# Side-chain replacements in a nanobody against a STAS domain-containing protein

The target is a STAS domain-containing protein from Coxiellaceae.

Target sequence: MTSNVFKVSGAITFETALALRKRGDRWIEKEKDILVDFQAVDQCNSAGLAVMTAWLRKAKRLNKSIGFIKIPSSLRVIAAVCGMTEILGIE

Starting nanobody, numbered sequentially along the chain: QVQLVESGGGLVQAGGSLKVSCAASGRPVSSLAMAWFRQAPGKEREFVSGINLWGNLKYADSVKGRFTISRDNTKNTVSLQMDSLKPEDTAVYYCAASGPSIFGGRTPRFYAYWGQGTQVTVSS

Backbone model:
Amino acid sequence: MTSNVFKVSGAITFETALALRKRGDRWIEKEKDILVDFQAVDQCNSAGLAVMTAWLRKAKRLNKSIGFIKIPSSLRVIAAVCGMTEILGIE
Amino acid sequence: QVQLVESGGGLVQAGGSLKVSCAASGRPVSSLAMAWFRQAPGKEREFVSGINLWGNLKYADSVKGRFTISRDNTKNTVSLQMDSLKPEDTAVYYCAASGPSIFGGRTPRFYAYWGQGTQVTVSS
């Protein structure tokens, strides 16, 4: 069985967030189980949290399984500062 | 650190019923995506049933209508009630729990914590 891993790369910023959000939305619509892999992300800010939250809401609405792996430590820190660790299931 | 211990396996005649349970420690089962997988000899571990992080129940097509997954937050357990058992249900049954940021899934890669397994044998 082919596992569907959505690989995110490059910078996640205000300028890139909408396009990234749309790409992930299409994966969520198409697949039953989605793993989002952040290993290739080299920069990120709070726009990353907004995108992840949007994907979680969509996956929940469509009754899809989703997971986030290899989340950058910088994004985990931002999640803690913004009070979003519980929503995103981070530690 | 999550530890999982399965119990309730055994030998049962075809058409019979059996309940397997999974006791979790370290975290509340309500905070984890939980699943049952099974592995028959010579086969890969396959998804049986799960409860995702939002509480939605999932079943493999082969067990739908016969198996019921449930969660008891007071006892911190997840159970699988198996009715109308068939010889092809014979397998080692494994309880699995998700790691951080995983809201459910139907393959083993979604799960970080596993029990030792409990044998279910269905005789004809």

All structures and changes in binding come from a computational prediction of each variant's interface, not from measurement.

## Step 1. W54D/P100I

With W54D/P100I, the modelled interaction is much weaker than in the starting design, which remains the template, the best design so far. Binder Trp54 in CDR2 lies against target Leu56, Ala59 and Lys60, while Pro100 in CDR3 grazes target Phe68, Gly89 and Glu91. The variant cannot be placed reliably. Aspartate is probably a poor substitute for a large ring on that helical surface, although losing proline may also loosen CDR3.

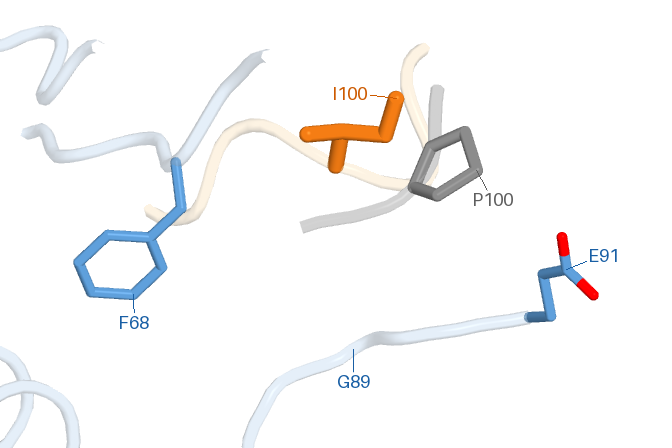
P100I overlaid on the template's pose, with the old side chain gray, the new one orange and target Phe68, Gly89 and Glu91 blue. Here and below, any dashes link polar atoms that lie close in one sampled model; a bond that most other predictions lack is treated as absent in the text.

## Step 2. N56Q/R106L

N56Q/R106L strengthens the modelled interaction and becomes the template. In CDR2, Asn56 hydrogen-bonds to target Asn63, whereas the longer Gln56 reaches the backbone of target Lys60. In CDR3, Arg106 holds a positive charge near target Lys32; Leu106 instead packs against that lysine and keeps the contacts with target Asp33. Binder Lys58 also gains packing against target Asn63. Both the added reach and relief of charge repulsion may contribute.

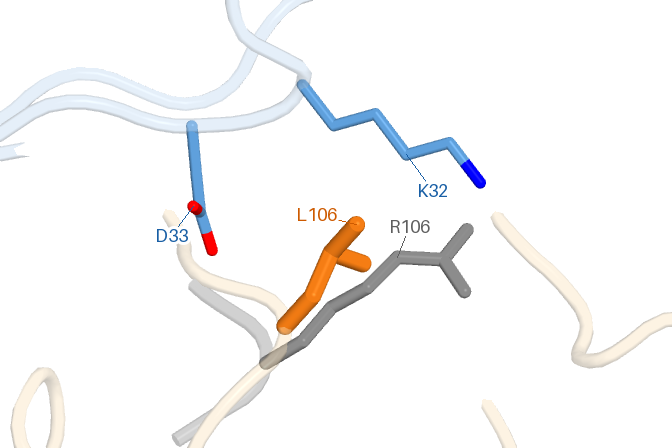
R106L beside target Lys32 and Asp33.

## Step 3. Q56L/S101K

Q56L/S101K makes the modelled interaction far weaker and is discarded. In the template, Ser101 of CDR3 pairs its backbone with target Phe68 and Gly89, and its hydroxyl bonds to the backbone of target Leu88 and Gly89. No dependable pose emerges for the variant. Lysine may be too long for this site, and Leu56 cannot form glutamine's side-chain hydrogen bond.

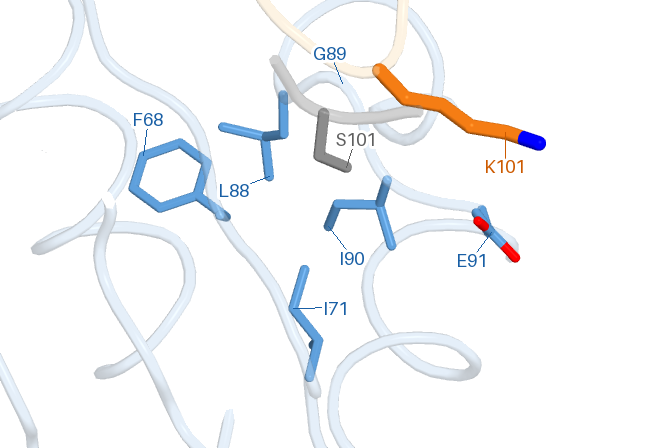
S101K with target Phe68, Leu88 and Gly89.

## Step 4. G104S/G105D

The modelled interaction weakens sharply with G104S/G105D, so the template stands. Within CDR3, Gly104 brushes target Ser65 and Ile66, and the Gly105 backbone hydrogen-bonds to that serine. The variant's placement is uncertain. Added side chains could restrict the loop's shape, and aspartate could be repelled by nearby target Asp33.

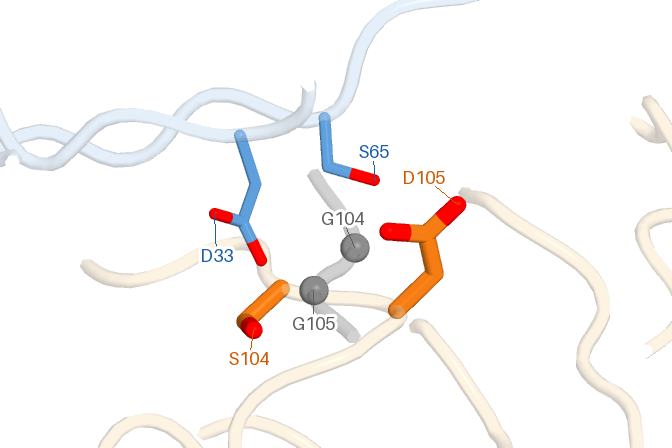
G104S/G105D overlaid on the template's pose, near target Asp33 and Ser65.

## Step 5. L32H/K58H

L32H/K58H gives a stronger modelled interaction, and both replacements are carried forward. In CDR2, His58 keeps lysine's hydrogen bond to the backbone of target Asn63 and exchanges packing for a bond to its side chain. A compact polar ring plausibly suits this amide. Binder position 32 in CDR1 has no persistent target contact before or after, though an indirect effect is possible.

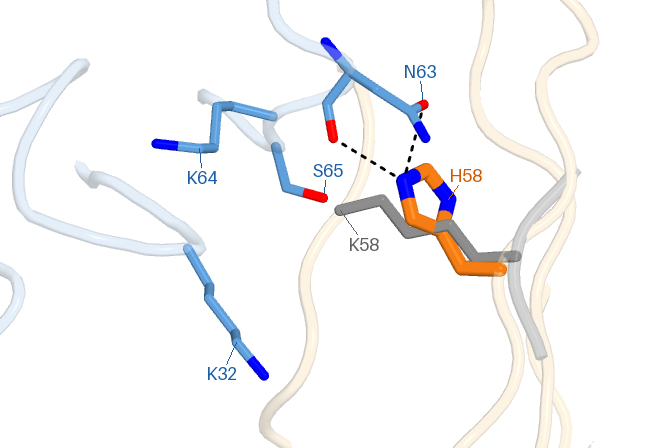
K58H with target Asn63, Lys64 and Ser65.

## Step 6. F103D/G105E

After F103D/G105E, the modelled interaction is much weaker, and neither replacement is kept. The template's Phe103, in CDR3, nestles among target Leu56, Ile66, Phe68 and Leu88 while pairing its backbone with Ile66. The variant has no trustworthy pose. Burying a carboxylate in this hydrophobic pocket is probably costly, and Glu105 adds bulk and charge to the same loop.

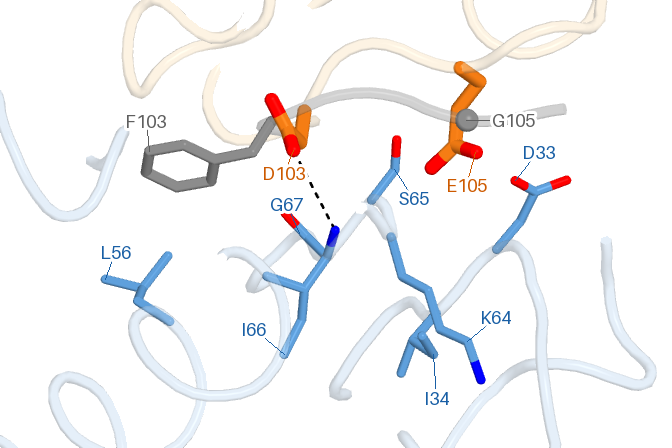
F103D/G105E with target Asp33, Leu56, Ser65 and Ile66.

## Step 7. I102M/L106Y

I102M/L106Y leaves the modelled interaction about the same, and the template is retained. Binder Ile102 rests on target Gly67, and methionine extends to target Leu35 as well. Tyr106 reproduces leucine's contacts with target Lys32 and Asp33, while binder Phe110 loses contact with target Ile34. These positions may tolerate other uncharged side chains, or opposing effects may cancel.

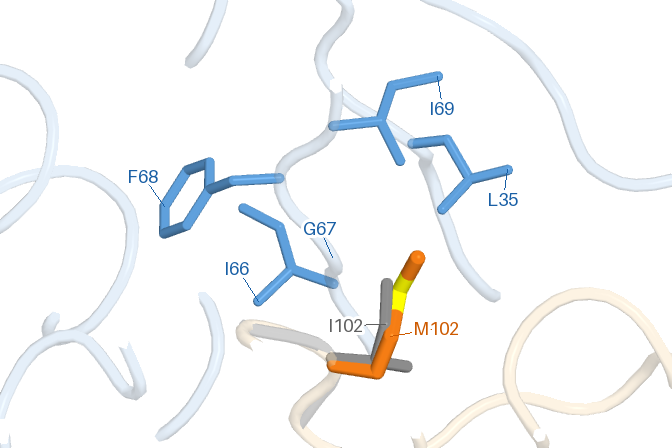
I102M with target Leu35 and Gly67.

## Step 8. Q56N/S101G

Q56N/S101G weakens the modelled interaction and is not adopted. The shorter Asn56 loses the bond to target Lys60 and only skims target Asn63. Gly101 preserves the backbone pairing but gives up serine's hydroxyl bonds and its packing against target Phe68. Binder Phe103 gains contact with target Gly89, while Pro100 loses contact with target Glu91. The missing hydrogen bonds at both replaced sites offer a likely explanation.

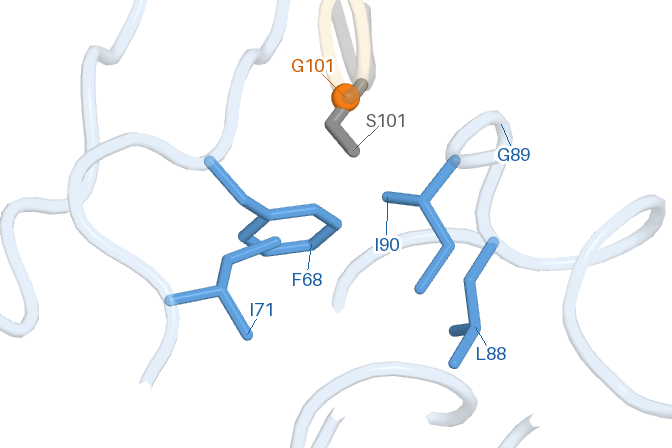
S101G with target Phe68, Leu88 and Gly89.

## Step 9. W54Y/F110W

A far weaker modelled interaction follows W54Y/F110W, leaving the template unchanged. Tyr54 gains a hydrogen bond to the backbone of target Leu56 but no longer covers target Ala59. In CDR3, Phe110 spans target Asp33, Ile34 and Leu35; tryptophan bonds to Asp33 but packs only against Leu35. Binder Ser101 also loses its hydroxyl bonds. The new polar contacts apparently cannot make up for the disturbed fit, even though both positions stay aromatic.

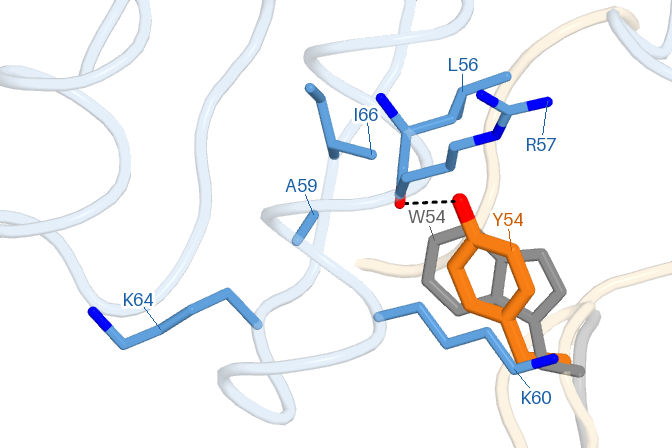
W54Y with target Leu56, Ala59 and Lys60.

## Step 10. G105A/F110M

With G105A/F110M the modelled interaction gets weaker, and the pair is dropped. Ala105 loses glycine's backbone bond to target Ser65, and Met110 retains only the contact with target Leu35. Binder Gly104 gains a backbone bond to target Ile66, suggesting that the loop shifts. Flexible methionine may cover the target strand less effectively than a flat ring.

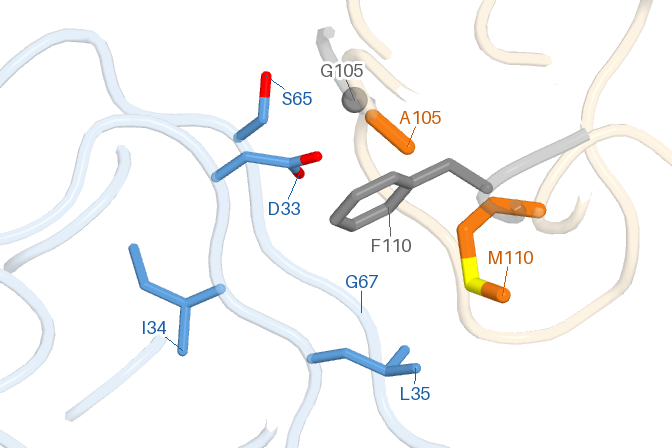
G105A/F110M with target Asp33, Ile34, Leu35 and Ser65.

## Step 11. S101T/L106V

S101T/L106V yields a weaker modelled interaction, so the template stays. Thr101 keeps the backbone pairing and adds packing against target Ile71 and Ile90, but its hydroxyl bonds to the backbone of target Phe68 instead of Leu88 and Gly89. The shorter Val106 no longer reaches target Lys32. Either the redirected hydroxyl or the lost packing could outweigh the added contacts.

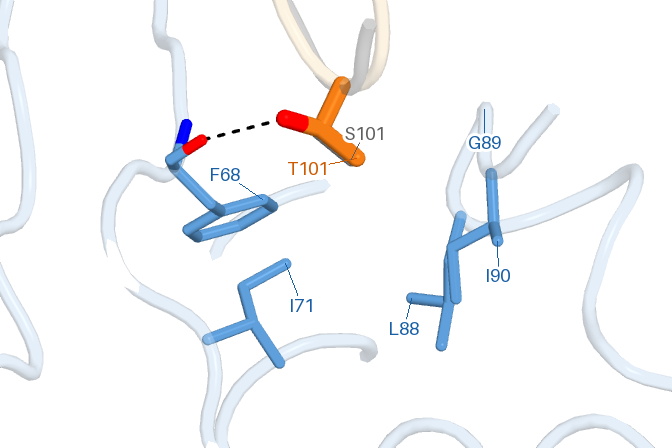
S101T with target Phe68, Ile71 and Ile90.

## Step 12. R27K/G105L

The modelled interaction becomes much weaker with R27K/G105L, which is set aside. Neither residue at CDR1 position 27 contacts the target consistently here. Leu105 packs against target Asp33, Ser65 and Ile66, and the backbone bond to Ser65 passes to binder Gly104. Binder Phe110 leaves target Asp33 and Ile34 and picks up Ile69, suggesting that leucine crowds the ring out of place.

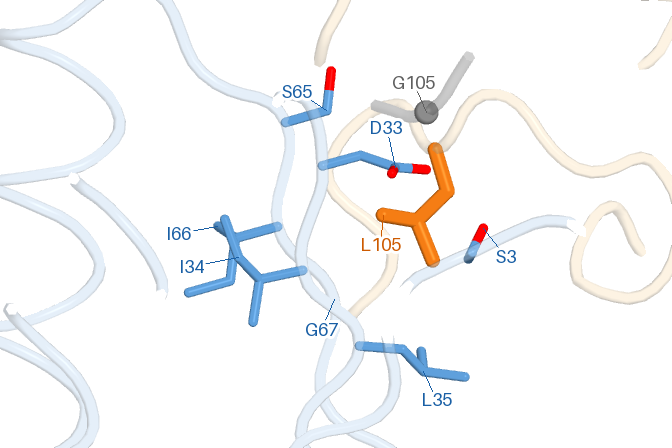
G105L with target Asp33, Ser65 and Ile66.

## Step 13. L53V/R109I

L53V/R109I makes the modelled interaction stronger and provides the new template. Position 53 in CDR2 has no lasting target contact in either form. In CDR3, Ile109 lies against target Leu35, as arginine does in the preceding template. A nonpolar side chain may suit that leucine better, but the contacts themselves do not explain the gain.

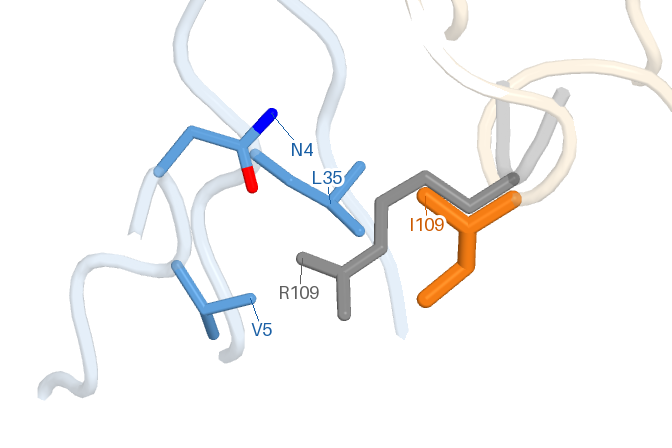
R109I with target Asn4, Val5 and Leu35.

## Step 14. Q56T/F103Y

Q56T/F103Y greatly weakens the modelled interaction and is not retained. Thr56 bonds to target Asn63 in place of Lys60. Tyr103 loses packing against target Leu88 and bonds to the backbone of target Ile87, Leu88 and Gly89. Meanwhile, binder Ser101 stops packing against target Phe68, and its hydroxyl turns from Leu88 and Gly89 to the Phe68 backbone. Tyrosine may be competing with serine for the same partners.

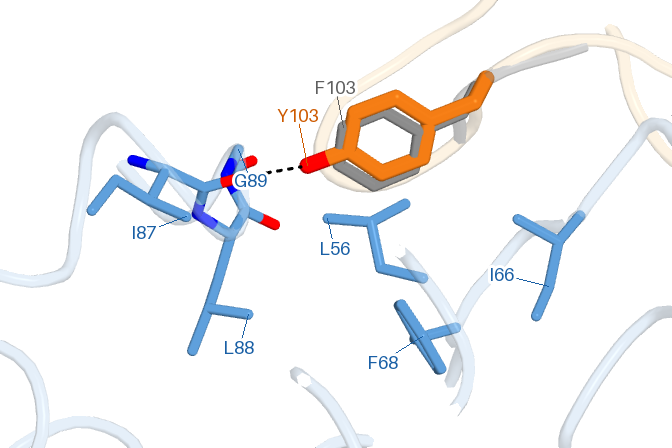
F103Y with target Ile87, Leu88 and Gly89.

## Step 15. S101D/F110L

With S101D/F110L, the modelled interaction is far weaker, and the template holds. The variant's pose is too uncertain to assign contacts. Aspartate would put a negative charge near the target backbone carbonyls around serine's hydroxyl, with no side-chain hydrogen to donate. Leu110 may also cover less of target Asp33 to Leu35 than phenylalanine does.

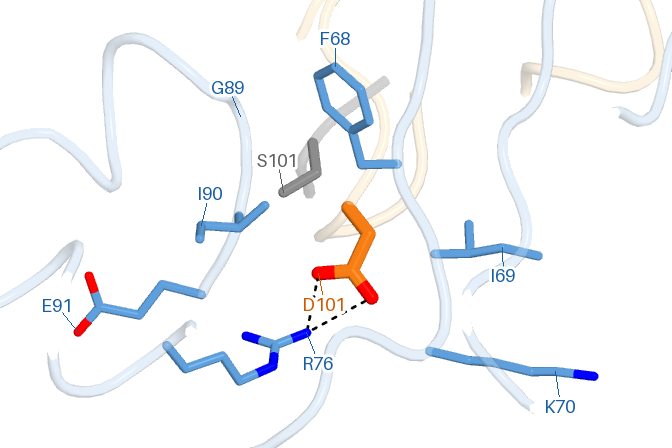
S101D with target Phe68, Gly89 and Glu91.

## Step 16. L106K/F110V

The modelled interaction gets weaker with L106K/F110V, and neither replacement goes forward. Lys106 keeps the contacts with target Asp33 but loses packing against target Lys32 and brings back a positive charge. Val110 touches only target Leu35, which binder Ile109 no longer contacts. Reduced coverage of this stretch probably accounts for the loss.

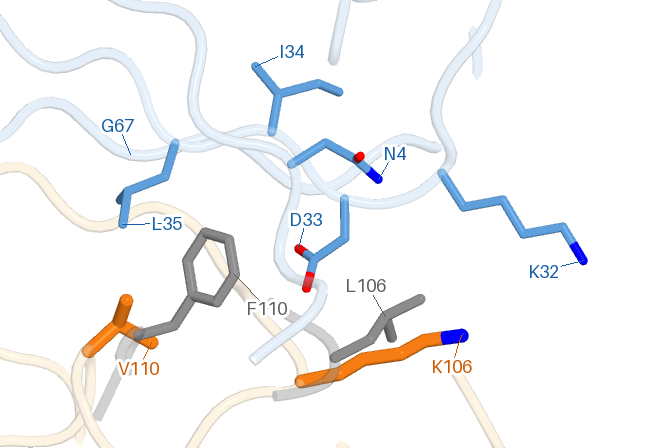
L106K/F110V with target Lys32, Asp33, Ile34 and Leu35.

## Step 17. S101Y/L106Y

S101Y/L106Y produces a much weaker modelled interaction and is discarded. Tyr101 reaches target Ile71, Arg76 and Ile90 but forfeits serine's hydroxyl bonds and the backbone pairing with target Gly89. Binder Pro100 also loses contact with target Glu91. Because Tyr106 keeps leucine's contacts and appears tolerated in step 7, bulk at position 101 is the likelier cause.

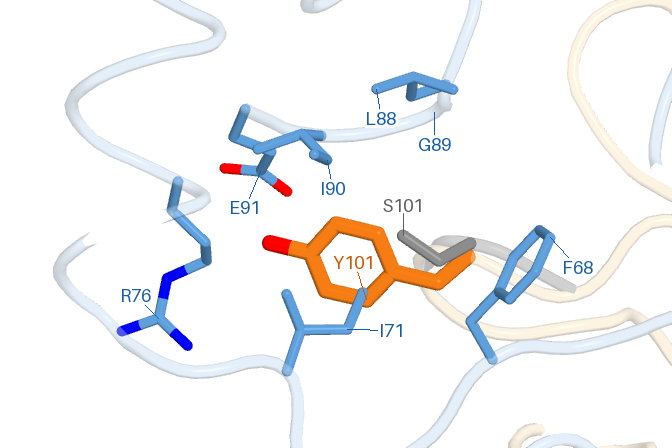
S101Y with target Phe68, Ile71, Arg76 and Ile90.

## Step 18. R27N/F103Y

Under R27N/F103Y the modelled interaction weakens greatly, and the template is kept. In this template, Arg27 forms a salt bridge with target Glu91 that asparagine loses; the contact between binder Pro100 and that glutamate also disappears. Tyr103 again gives up packing against target Leu88 and takes over the hydroxyl partners of binder Ser101. The recurrence implicates tyrosine, although it is never tested alone.

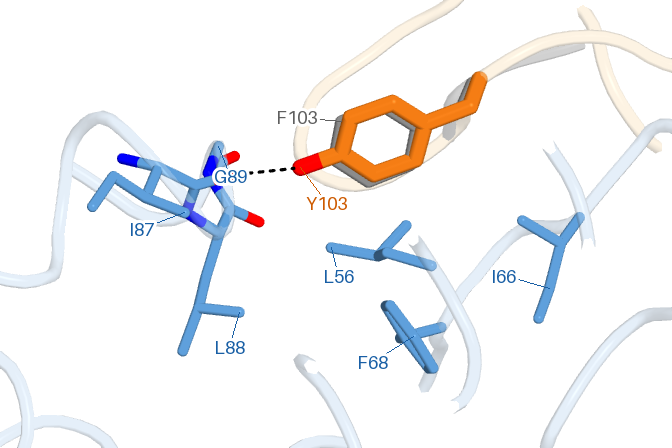
F103Y with target Leu56, Phe68, Leu88 and Gly89.

## Final design and target preferences

The best design is the template from step 13, carrying L32H/L53V/N56Q/K58H/R106L/R109I. Its modelled interaction is far stronger than that of the starting nanobody, and its interface is predicted with confidence.

Final sequence: QVQLVESGGGLVQAGGSLKVSCAASGRPVSSHAMAWFRQAPGKEREFVSGINVWGQLHYADSVKGRFTISRDNTKNTVSLQMDSLKPEDTAVYYCAASGPSIFGGLTPIFYAYWGQGTQVTVSS

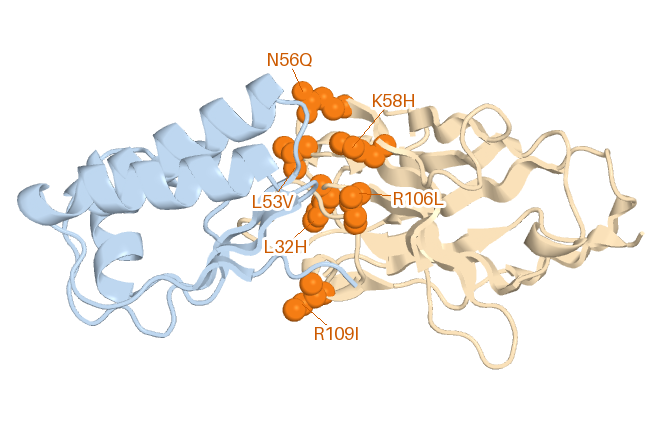
The final complex, with the target pale blue, the binder pale orange and side chains that differ from the start as orange spheres.

The predictions favor preserving the binder's core: Phe103 in the hydrophobic pocket, small hydroxyl-bearing Ser101 against the backbone of target Leu88 and Gly89, Trp54 on the target helix, and Phe110 across target Asp33 to Leu35. They also favor glycine at binder positions 104 and 105, where CDR3 runs close to the target.

The predicted gains lie around this core. Favored designs have glutamine at binder position 56 to reach target Lys60, histidine at 58 beside target Asn63, an uncharged side chain at 106 long enough to meet target Lys32, and isoleucine at 109 against target Leu35. They retain Arg27 near target Glu91.

The predictions disfavor charges in the core, a positive charge at binder position 106, added bulk at 101 or 105, smaller side chains at 110, and aromatic exchanges that gain hydrogen bonds at the expense of existing packing. Since all replacements are tested in pairs, these preferences for individual positions remain inferences.